Interviewer: How does an antibody grip a site where greasy helical side chains lie beside a loop carrying both positive and negative charge? Our target is an MbcA/ParS/Xre antitoxin family protein from Oligoflexus.

Its sequence, possibly a single domain, is: MPNITAPSINQKERDRILTQAVLKAAGILALSQNDLSQIIGESEATMSRTFQGARTIRERSKEGELAVMLIRAFRSLDAIVGGKEQAIRHWFHTSNRHMGEMVPAELVKSVEGLSHVCAYLDAMRGKI

The starting antibody Fv is: VH: QVQLQQSGPELVRPGASVKISCKASGYTFLNSMTNWVKQRPGQGLEWIGWISEFYGVTKYNEKFKGKATLTVDKSSSTAFMQLSSLTSEDSAVYFCATHYFGTGDYWGQGTTVTVSS VL: DIVMTQAAFSNPVTLGTSASISCRSSKSLLGPFNINFVYWYLQRPGQSPQLLIYRNSNRFSGVPDRFSGSGSGTDFALRISRVEAEDVGVYYCGQDGEHPDTFGTGTKLELK

Co-folded model of the target and the binder:
């Protein structure tokens, strides 16, 4: 039982906040449990427990890093379209000519694709 | 800084093939799209196609299907365009250009291809 | 194919004055996020094209602020506010909003 001091408590709260944020983003992006499991590298069973509140995503893990990246992409897209959820879903699920005619929702299922979607949206957000 | 260095001028006979190279340096990620553009003497610009290794997609202007073949060697950060069955109509300067997620592009210096008998 | 129409020559300009180069597309270039997918290039004699303006209104790195792009939909313009001798060349508009990518025929900027 080593070191369950204030840093451990703070980390558990960050993990909870991260988990709630990524689940909310996935809902608005119209990503299924299976989609999200592929994006952050969890089994469907583990993702089901996460959706039910029986598990949190650890911020300081590979899956946590991917969850943060997905949240960043969502927040960039949300800022660009002014919170219009229908516009968010439409763009995210429509092929994009400037990303090799690939669909962003499929691109985010790999680390490199997720990185490209983040970079694309960051570039678009900076040009208003 | 991104630089695109193209292979040198080519003097070739009709019916031959030529392969032009375009080497990227200065941290150019080959996960961008490499475009190829033709310019005949005293004429405007004509888009040939683009290739992306990352996306696994190659797109051609229909006018150049069967004439141009685009490839990439990831290990050397080099894109290639092969032109086949050359005629005098293929005498031109050929440019490569990269495209970075809608933030701009960089152009190579051009490769002159001269088809003569 | 989207046709990009440019006049072959601009009105001749005096050094230090403004120039405007027009480009008209056969279809709207307005895409997602209200972005117009039009680009402006300068080709000086004997050189490759160089990007000046991307996505209608954004200056590429190193481009002087005397260059600006405007317009929407099908009608676009490149403005050069204080023409310098080095601005002489052919200006192309281009689009990547619809396959195949296309360029205008070019507008030659001439000095009086």
């Amino acid at each position: 039982m080593p070191n369950i001091t204030a840093p451990s408590i703070n980390q558990k709260e960050r993990d909870r906040i991260l988990t709630q944020a990524v689940l909310k983003a996935a809902g608005i992006l119209a990503l299924s449990q299976n989609d999200l499991s592929q994006i952050i590298g969890e089994s469907e069973a583990t993702m089901s427990r996460t959706f039910q509140g029986a598990r949190t995503i650890r911020e300081r893990s590979k899956e946590g890093e991917l969850a943060v990246m997905l949240i960043r992409a969502f927040r960039s897209l949300d800022a660009i379209v002014g919170g219009k959820e229908q516009a968010i879903r439409h763009w995210f699920h429509t092929s994009n000519r400037h990303m090799g005619e690939m669909v962003p929702a499929e691109l985010v299922k790999s680390v490199e694709g997720l990185s490209h979607v983040c970079a694309y949206l960051d570039a678009m957000r900076g040009k208003i | 800084q991104v630089q695109l260095q193209q292979s040198g001028p080519e003097l070739v006979r009709p019916g031959a093939s030529v392969k032009i190279s375009c080497k990227a340096s200065g941290y150019t990620f080959l996960n961008s799209m490499t475009n190829w553009v033709k310019q005949r003497p005293g004429q405007g610009l004509e888009w040939i196609g683009w290739i992306s290794e990352f996306y696994g997609v190659t797109k051609y202007n229909e006018k150049f299907k069967g004439k141009a073949t685009l490839t990439v060697d990831k290990s050397s950060s080099t894109a290639f365009m092969q032109l086949s069955s050359l005629t005098s109509e293929d005498s031109a300067v050929y440019f490569c250009a990269t495209h970075y997620f809608g933030t701009g592009d960089y152009w190579g210096q051009g490769t002159t291809v001269t088809v003569s008998s | 194919d989207i046709v990009m129409t440019q006049a072959a020559f601009s009105n001749p300009v005096t050094l230090g004055t403004s120039a405007s180069i027009s480009c008209r597309s056969s279809k709207s270039l307005l895409g997602p996020f209200n972005i117009n997918f039009v680009y402006w290039y300068l080709q000086r004699p004997g050189q490759s094209p160089q990007l000046l303006i991307y996505r209608n209104s954004n200056r590429f790195s190193g481009v002087p602020d005397r260059f600006s792009g405007s317009g929407s939909g099908t009608d676009f313009a490149l403005r050069i506010s204080r023409v310098e001798a080095e601005d002489v060349g052919v200006y192309y508009c281009g689009q990547d909003g619809e396959h195949p990518d296309t360029f205008g025929t070019g507008t030659k900027l001439e000095l009086k």

Designer: It needs nonpolar packing alongside well-placed polar partners. All structures and binding outcomes here are computed, not measured. Numbering is sequential along each chain; antibody residues carry VH or VL, and the rest are the target's.

Interviewer: Take VH asparagine 31 to tyrosine, VH phenylalanine 54 to leucine, VH tyrosine 55 to phenylalanine and VL histidine 99 to serine. The VH originals all contact target His116, while VL His99 grazes Arg97. Keep this mutant or drop it?

Designer: Drop it; predicted binding suffers badly. No reliable pose emerges, so contacts cannot tell us which edit is responsible.

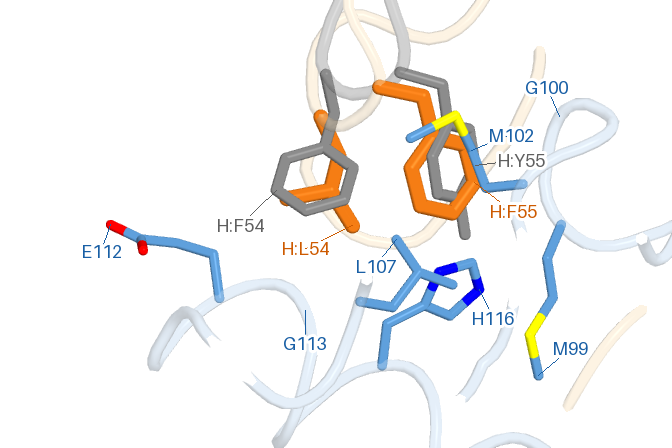
VH tyrosine 55 to phenylalanine and phenylalanine 54 to leucine, old side chains gray and new orange, with target residues including Glu112 and His116 in blue. These views use one predicted model apiece and draw its polar contacts as dashes; the text counts only contacts that most of the models share.

Interviewer: VH Phe54 rests against target Glu112 and His116. Does VH phenylalanine 54 to leucine alone hurt?

Designer: Yes, predicted binding falls sharply, again without a dependable pose. Leucine is also hydrophobic, so the flat ring probably matters against this helix.

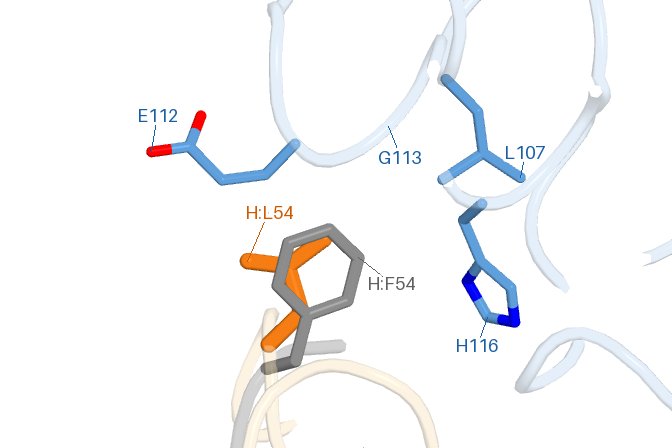
VH phenylalanine 54 to leucine, near target Glu112 and His116.

Interviewer: VH Ser52, in CDR-H2, makes no lasting contact. How would you classify VH serine 52 to tryptophan?

Designer: Affinity-enhancing in the prediction, and it becomes the running best. The indole reaches target Met99, Gly100, Met102 and His116, apparently filling space between loop and helix. VH Tyr55 trades packing against Met99 and Gly100 for His116.

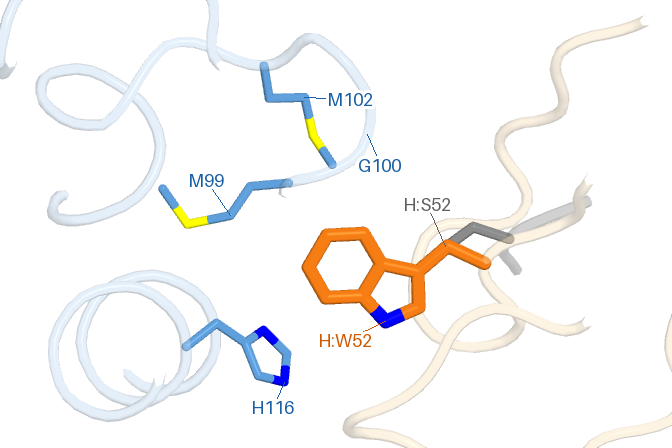
VH serine 52 to tryptophan, with target Met99, Gly100, Met102 and His116.

Interviewer: On that background, try VL proline 32 to phenylalanine, phenylalanine 37 to tryptophan, aspartate 96 to isoleucine and histidine 99 to threonine. Respectively, the originals brush target Trp91, lean on His98, make backbone hydrogen bonds with Arg97 and His98, and graze Arg97. Keep or drop?

Designer: Keep all four; modelled binding improves. VL Phe32 meets target His90, Trp91 and Thr94, and VL Thr99 hydrogen-bonds to Arg97 and Glu101. VL Trp37 and VL Ile96 lie against His98, and the backbone bonds survive. Broader coverage may explain the gain, but no edit earns separate credit.

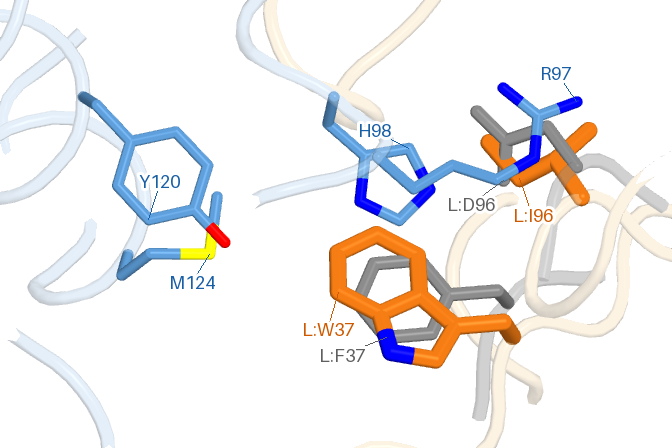
VL aspartate 96 to isoleucine and phenylalanine 37 to tryptophan, near target Arg97 and His98.

Interviewer: VH Trp52 spans the target's Met99 loop and His116. Does VH tryptophan 52 to leucine hurt?

Designer: Yes, computed binding weakens. Leucine only skims the loop and misses His116, presumably being too small to bridge them.

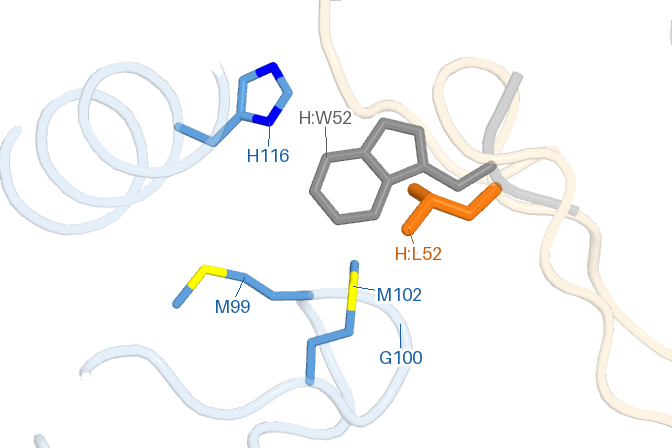
VH tryptophan 52 to leucine, with target Met99, Met102 and His116.

Interviewer: In CDR-H3, VH Phe101 nestles against target Met99, Ala119 and Tyr120. Classify VH phenylalanine 101 to glycine.

Designer: Predicted to reduce affinity. Only a faint touch on Tyr120 remains, and VH Phe54 and VH Tyr55 lose His116. Removing the ring likely leaves a hydrophobic gap.

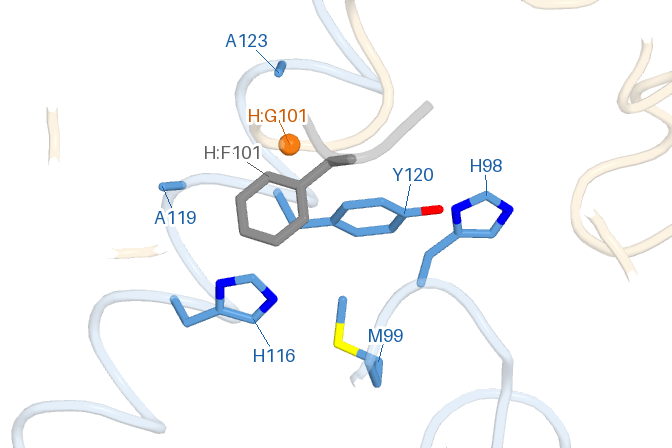
VH phenylalanine 101 to glycine, with target Met99, Ala119 and Tyr120.

Interviewer: Consider VH histidine 99 to glutamate with VL asparagine 58 to aspartate. Neither original steadily touches the target. Would you keep the pair?

Designer: Keep it; predicted binding improves, making this the running best. VH Glu99 forms a salt bridge with target Arg97, which also gains a hydrogen bond from VH Asn35. VL Asp58 finds no steady partner. Charge pairing is the plausible reason, though the edits are not separated.

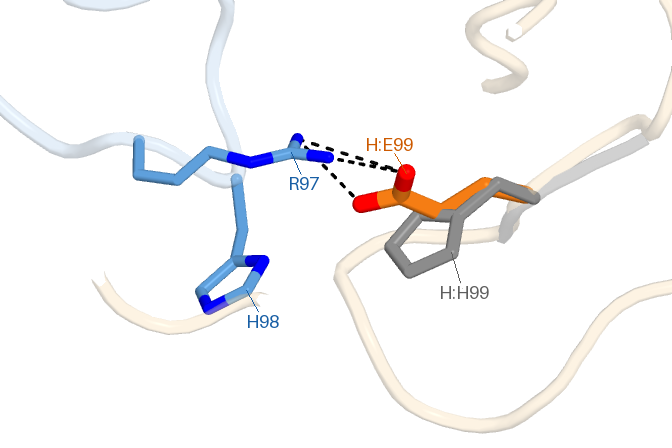
VH histidine 99 to glutamate, beside target Arg97 and His98.

Interviewer: Now take VH methionine 33 to phenylalanine, VH phenylalanine 54 to histidine, VH lysine 59 to arginine and VL phenylalanine 33 to asparagine. In order, the originals contact target Gly100; Glu112 and His116; Glu101; and Leu77, Ile80, Val81, Trp91 and Met124. Does this hurt?

Designer: Yes, severely in the prediction, leaving no trustworthy pose. Putting polar asparagine into that greasy patch could be costly, but any of the edits may contribute.

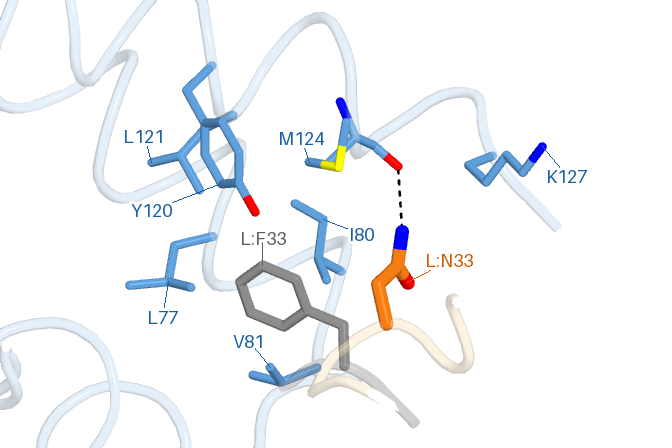
VL phenylalanine 33 to asparagine, with target Leu77, Ile80, Val81 and Met124.

Interviewer: Classify VH tyrosine 55 to tryptophan, VH phenylalanine 101 to tyrosine, VH threonine 103 to isoleucine and VL aspartate 101 to lysine together. The tyrosine contacts target Met102, Leu107 and His116; the phenylalanine, Met99, Ala119 and Tyr120. The threonine brushes Ala123 and Met124, and the aspartate pairs with Arg97.

Designer: Strongly affinity-reducing, as modelled, with no credible pose. Lysine might repel Arg97 and the larger rings might crowd their neighbours, but the cause is unresolved.

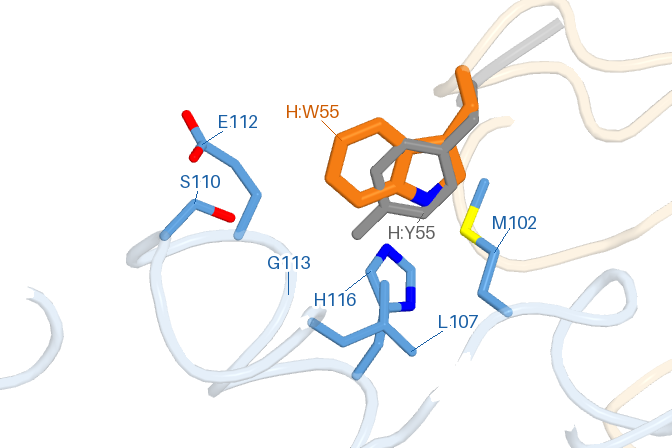
VH tyrosine 55 to tryptophan, near target Met102, Leu107 and His116.

Interviewer: Try VH glutamate 99 to valine with VL isoleucine 35 to phenylalanine, VL arginine 55 to glutamate and VL glycine 97 to histidine. The glutamate pairs with target Arg97; the isoleucine and arginine graze Met124, and the glycine grazes Arg97 and His98. Keep or drop?

Designer: Drop it; expected binding suffers. VL Phe35 reaches target Met124, Lys127 and Ile128, VL Glu55 pairs with Lys127, and VL His97 skims Arg97. These gains apparently cannot offset losing an Arg97 salt bridge and hydrogen bonds to His116.

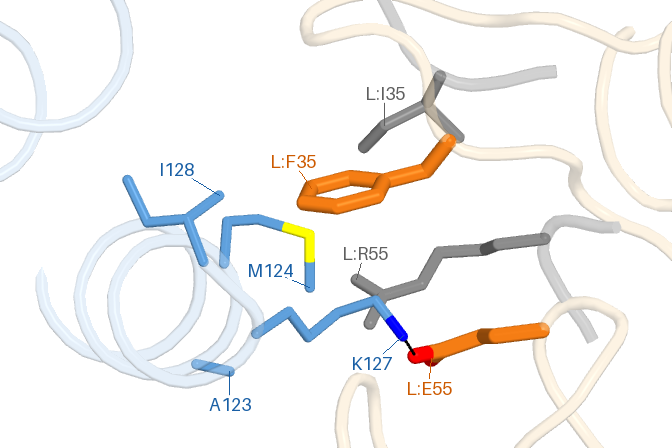
VL isoleucine 35 to phenylalanine and arginine 55 to glutamate, near target Met124 and Lys127.

Interviewer: VH Asn31 hydrogen-bonds to target His116. Does VH asparagine 31 to glutamine hurt?

Designer: No, predicted binding is essentially unchanged, and the running best stands. Glutamine merely brushes His116 and Ala119. The bond may be dispensable, or a new salt bridge from VL Asp58 to Lys127 may compensate.

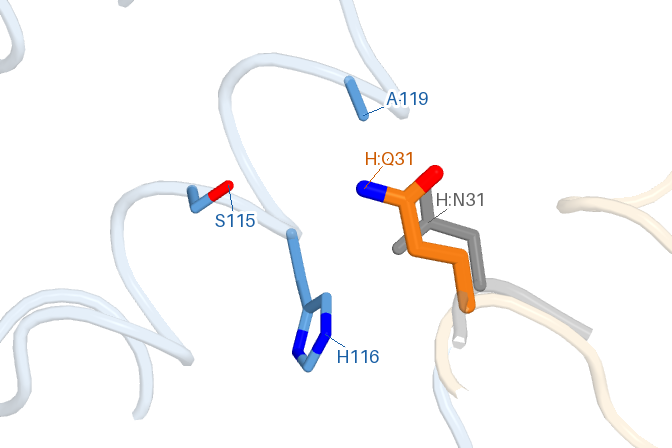
VH asparagine 31 to glutamine, beside target His116 and Ala119.

Interviewer: VH Val57 lightly touches target Gly100 and Met102. Where does VH valine 57 to lysine fall?

Designer: Neutral for computed affinity, so valine stays. Lysine hydrogen-bonds to the Gly100 backbone and lies along Met102, but the cost of shedding water may cancel the benefit.

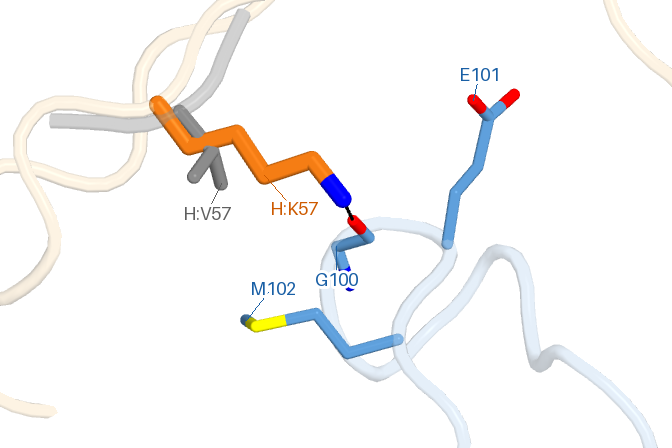
VH valine 57 to lysine, near target Gly100 and Met102.

Interviewer: VH Tyr55 covers target Met102 and Leu107 and hydrogen-bonds to His116. Would you keep VH tyrosine 55 to methionine?

Designer: Drop it; modelled binding weakens. Methionine settles against Glu112 instead, suggesting that a flexible chain cannot replace the ring and its hydroxyl.

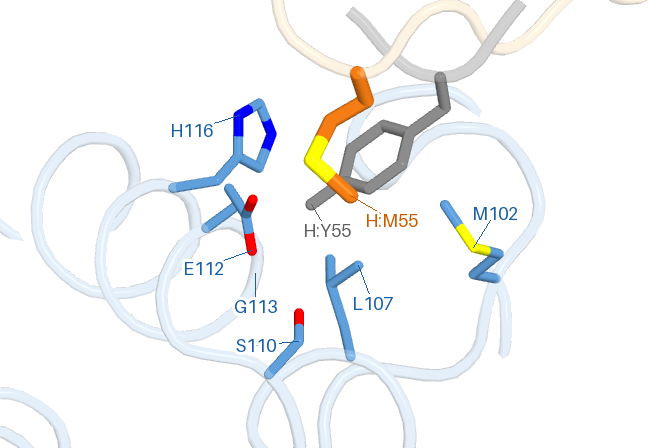
VH tyrosine 55 to methionine, with target Met102, Leu107, Glu112 and His116.

Interviewer: VL Gly97 just reaches target Arg97 and His98. Is VL glycine 97 to leucine harmful?

Designer: No, predicted binding hardly shifts, and glycine stays. Leucine only grazes Arg97, so its bulk probably adds little buried surface.

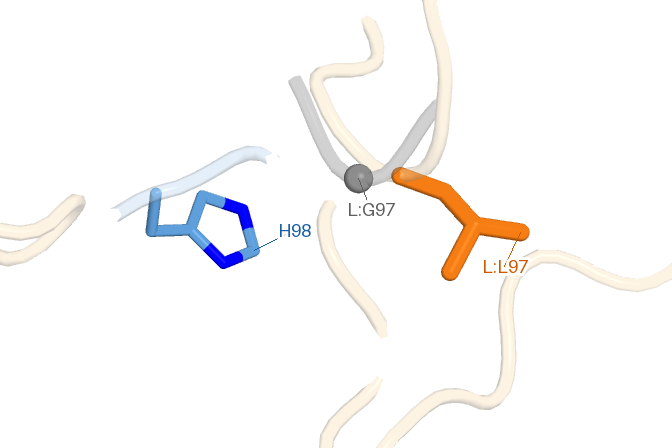
VL glycine 97 to leucine, near target His98.

Interviewer: Return to the ring against target Met99, Ala119 and Tyr120. Classify VH phenylalanine 101 to valine.

Designer: Greatly affinity-reducing, by prediction. Valine retains only Tyr120, again suggesting that the ring's reach matters. The contacts do not explain why it fares worse than glycine.

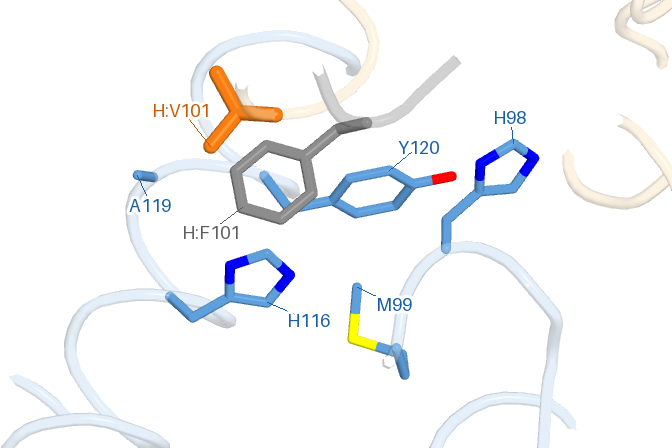
VH phenylalanine 101 to valine, with target Met99, Ala119 and Tyr120.

Interviewer: VH Lys59 forms a salt bridge with target Glu101. Keep or drop VH lysine 59 to tyrosine?

Designer: Drop it; computed binding suffers heavily. Tyrosine still touches Glu101 but cannot pair with its charge, the likely problem, and neighbouring CDR-H2 contacts rearrange.

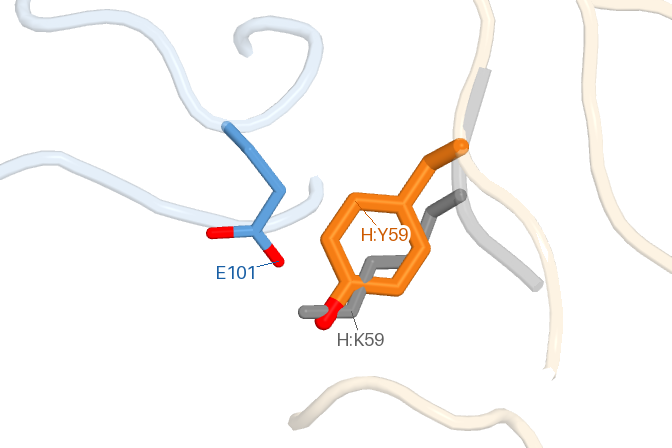
VH lysine 59 to tyrosine, beside target Glu101.

Interviewer: Combine VH asparagine 31 to glutamine with VH valine 57 to lysine. The asparagine bonds to target His116, and the valine skims Gly100 and Met102. Does that hurt?

Designer: No, expected binding is about the same, so neither is adopted. Lysine again engages the Gly100 backbone and Met102, while glutamine brushes Ser115, His116 and Ala119. These positions seem tolerant.

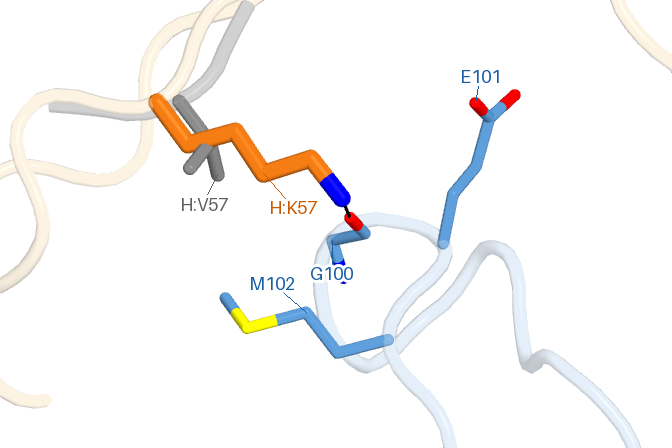
VH valine 57 to lysine, with target Gly100, Glu101 and Met102.

Interviewer: Which design is best overall?

Designer: The one carrying VH Trp52 and Glu99 with VL Phe32, Trp37, Asp58, Ile96 and Thr99. It has a confidently modelled interface and is predicted to bind far better than the start.

Its sequence is: VH: QVQLQQSGPELVRPGASVKISCKASGYTFLNSMTNWVKQRPGQGLEWIGWIWEFYGVTKYNEKFKGKATLTVDKSSSTAFMQLSSLTSEDSAVYFCATEYFGTGDYWGQGTTVTVSS VL: DIVMTQAAFSNPVTLGTSASISCRSSKSLLGFFNINWVYWYLQRPGQSPQLLIYRNSDRFSGVPDRFSGSGSGTDFALRISRVEAEDVGVYYCGQIGETPDTFGTGTKLELK

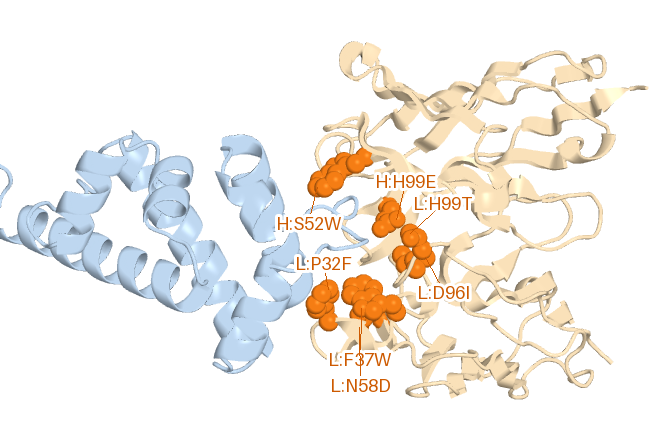
The whole final complex, target pale blue and binder pale orange, with side chains that differ from the start as orange spheres.

Interviewer: What does this target want from a binder?

Designer: The predictions favor aromatic rings against its helices: VH Trp52, Phe54 and Tyr55 around target His116, and VH Phe101 against Ala119 and Tyr120. VL Phe32, Phe33 and Trp37 cover the region around target Trp91 and Met124, though their support comes only from grouped edits.

At the loop, they favor complementary charges: VH Lys59 for target Glu101 and, less directly established, VH Glu99 and VL Asp101 for Arg97. The predictions argue against replacing the central rings with aliphatic side chains, giving up those salt bridges, or counting on extra contacts at the edge to improve modelled binding.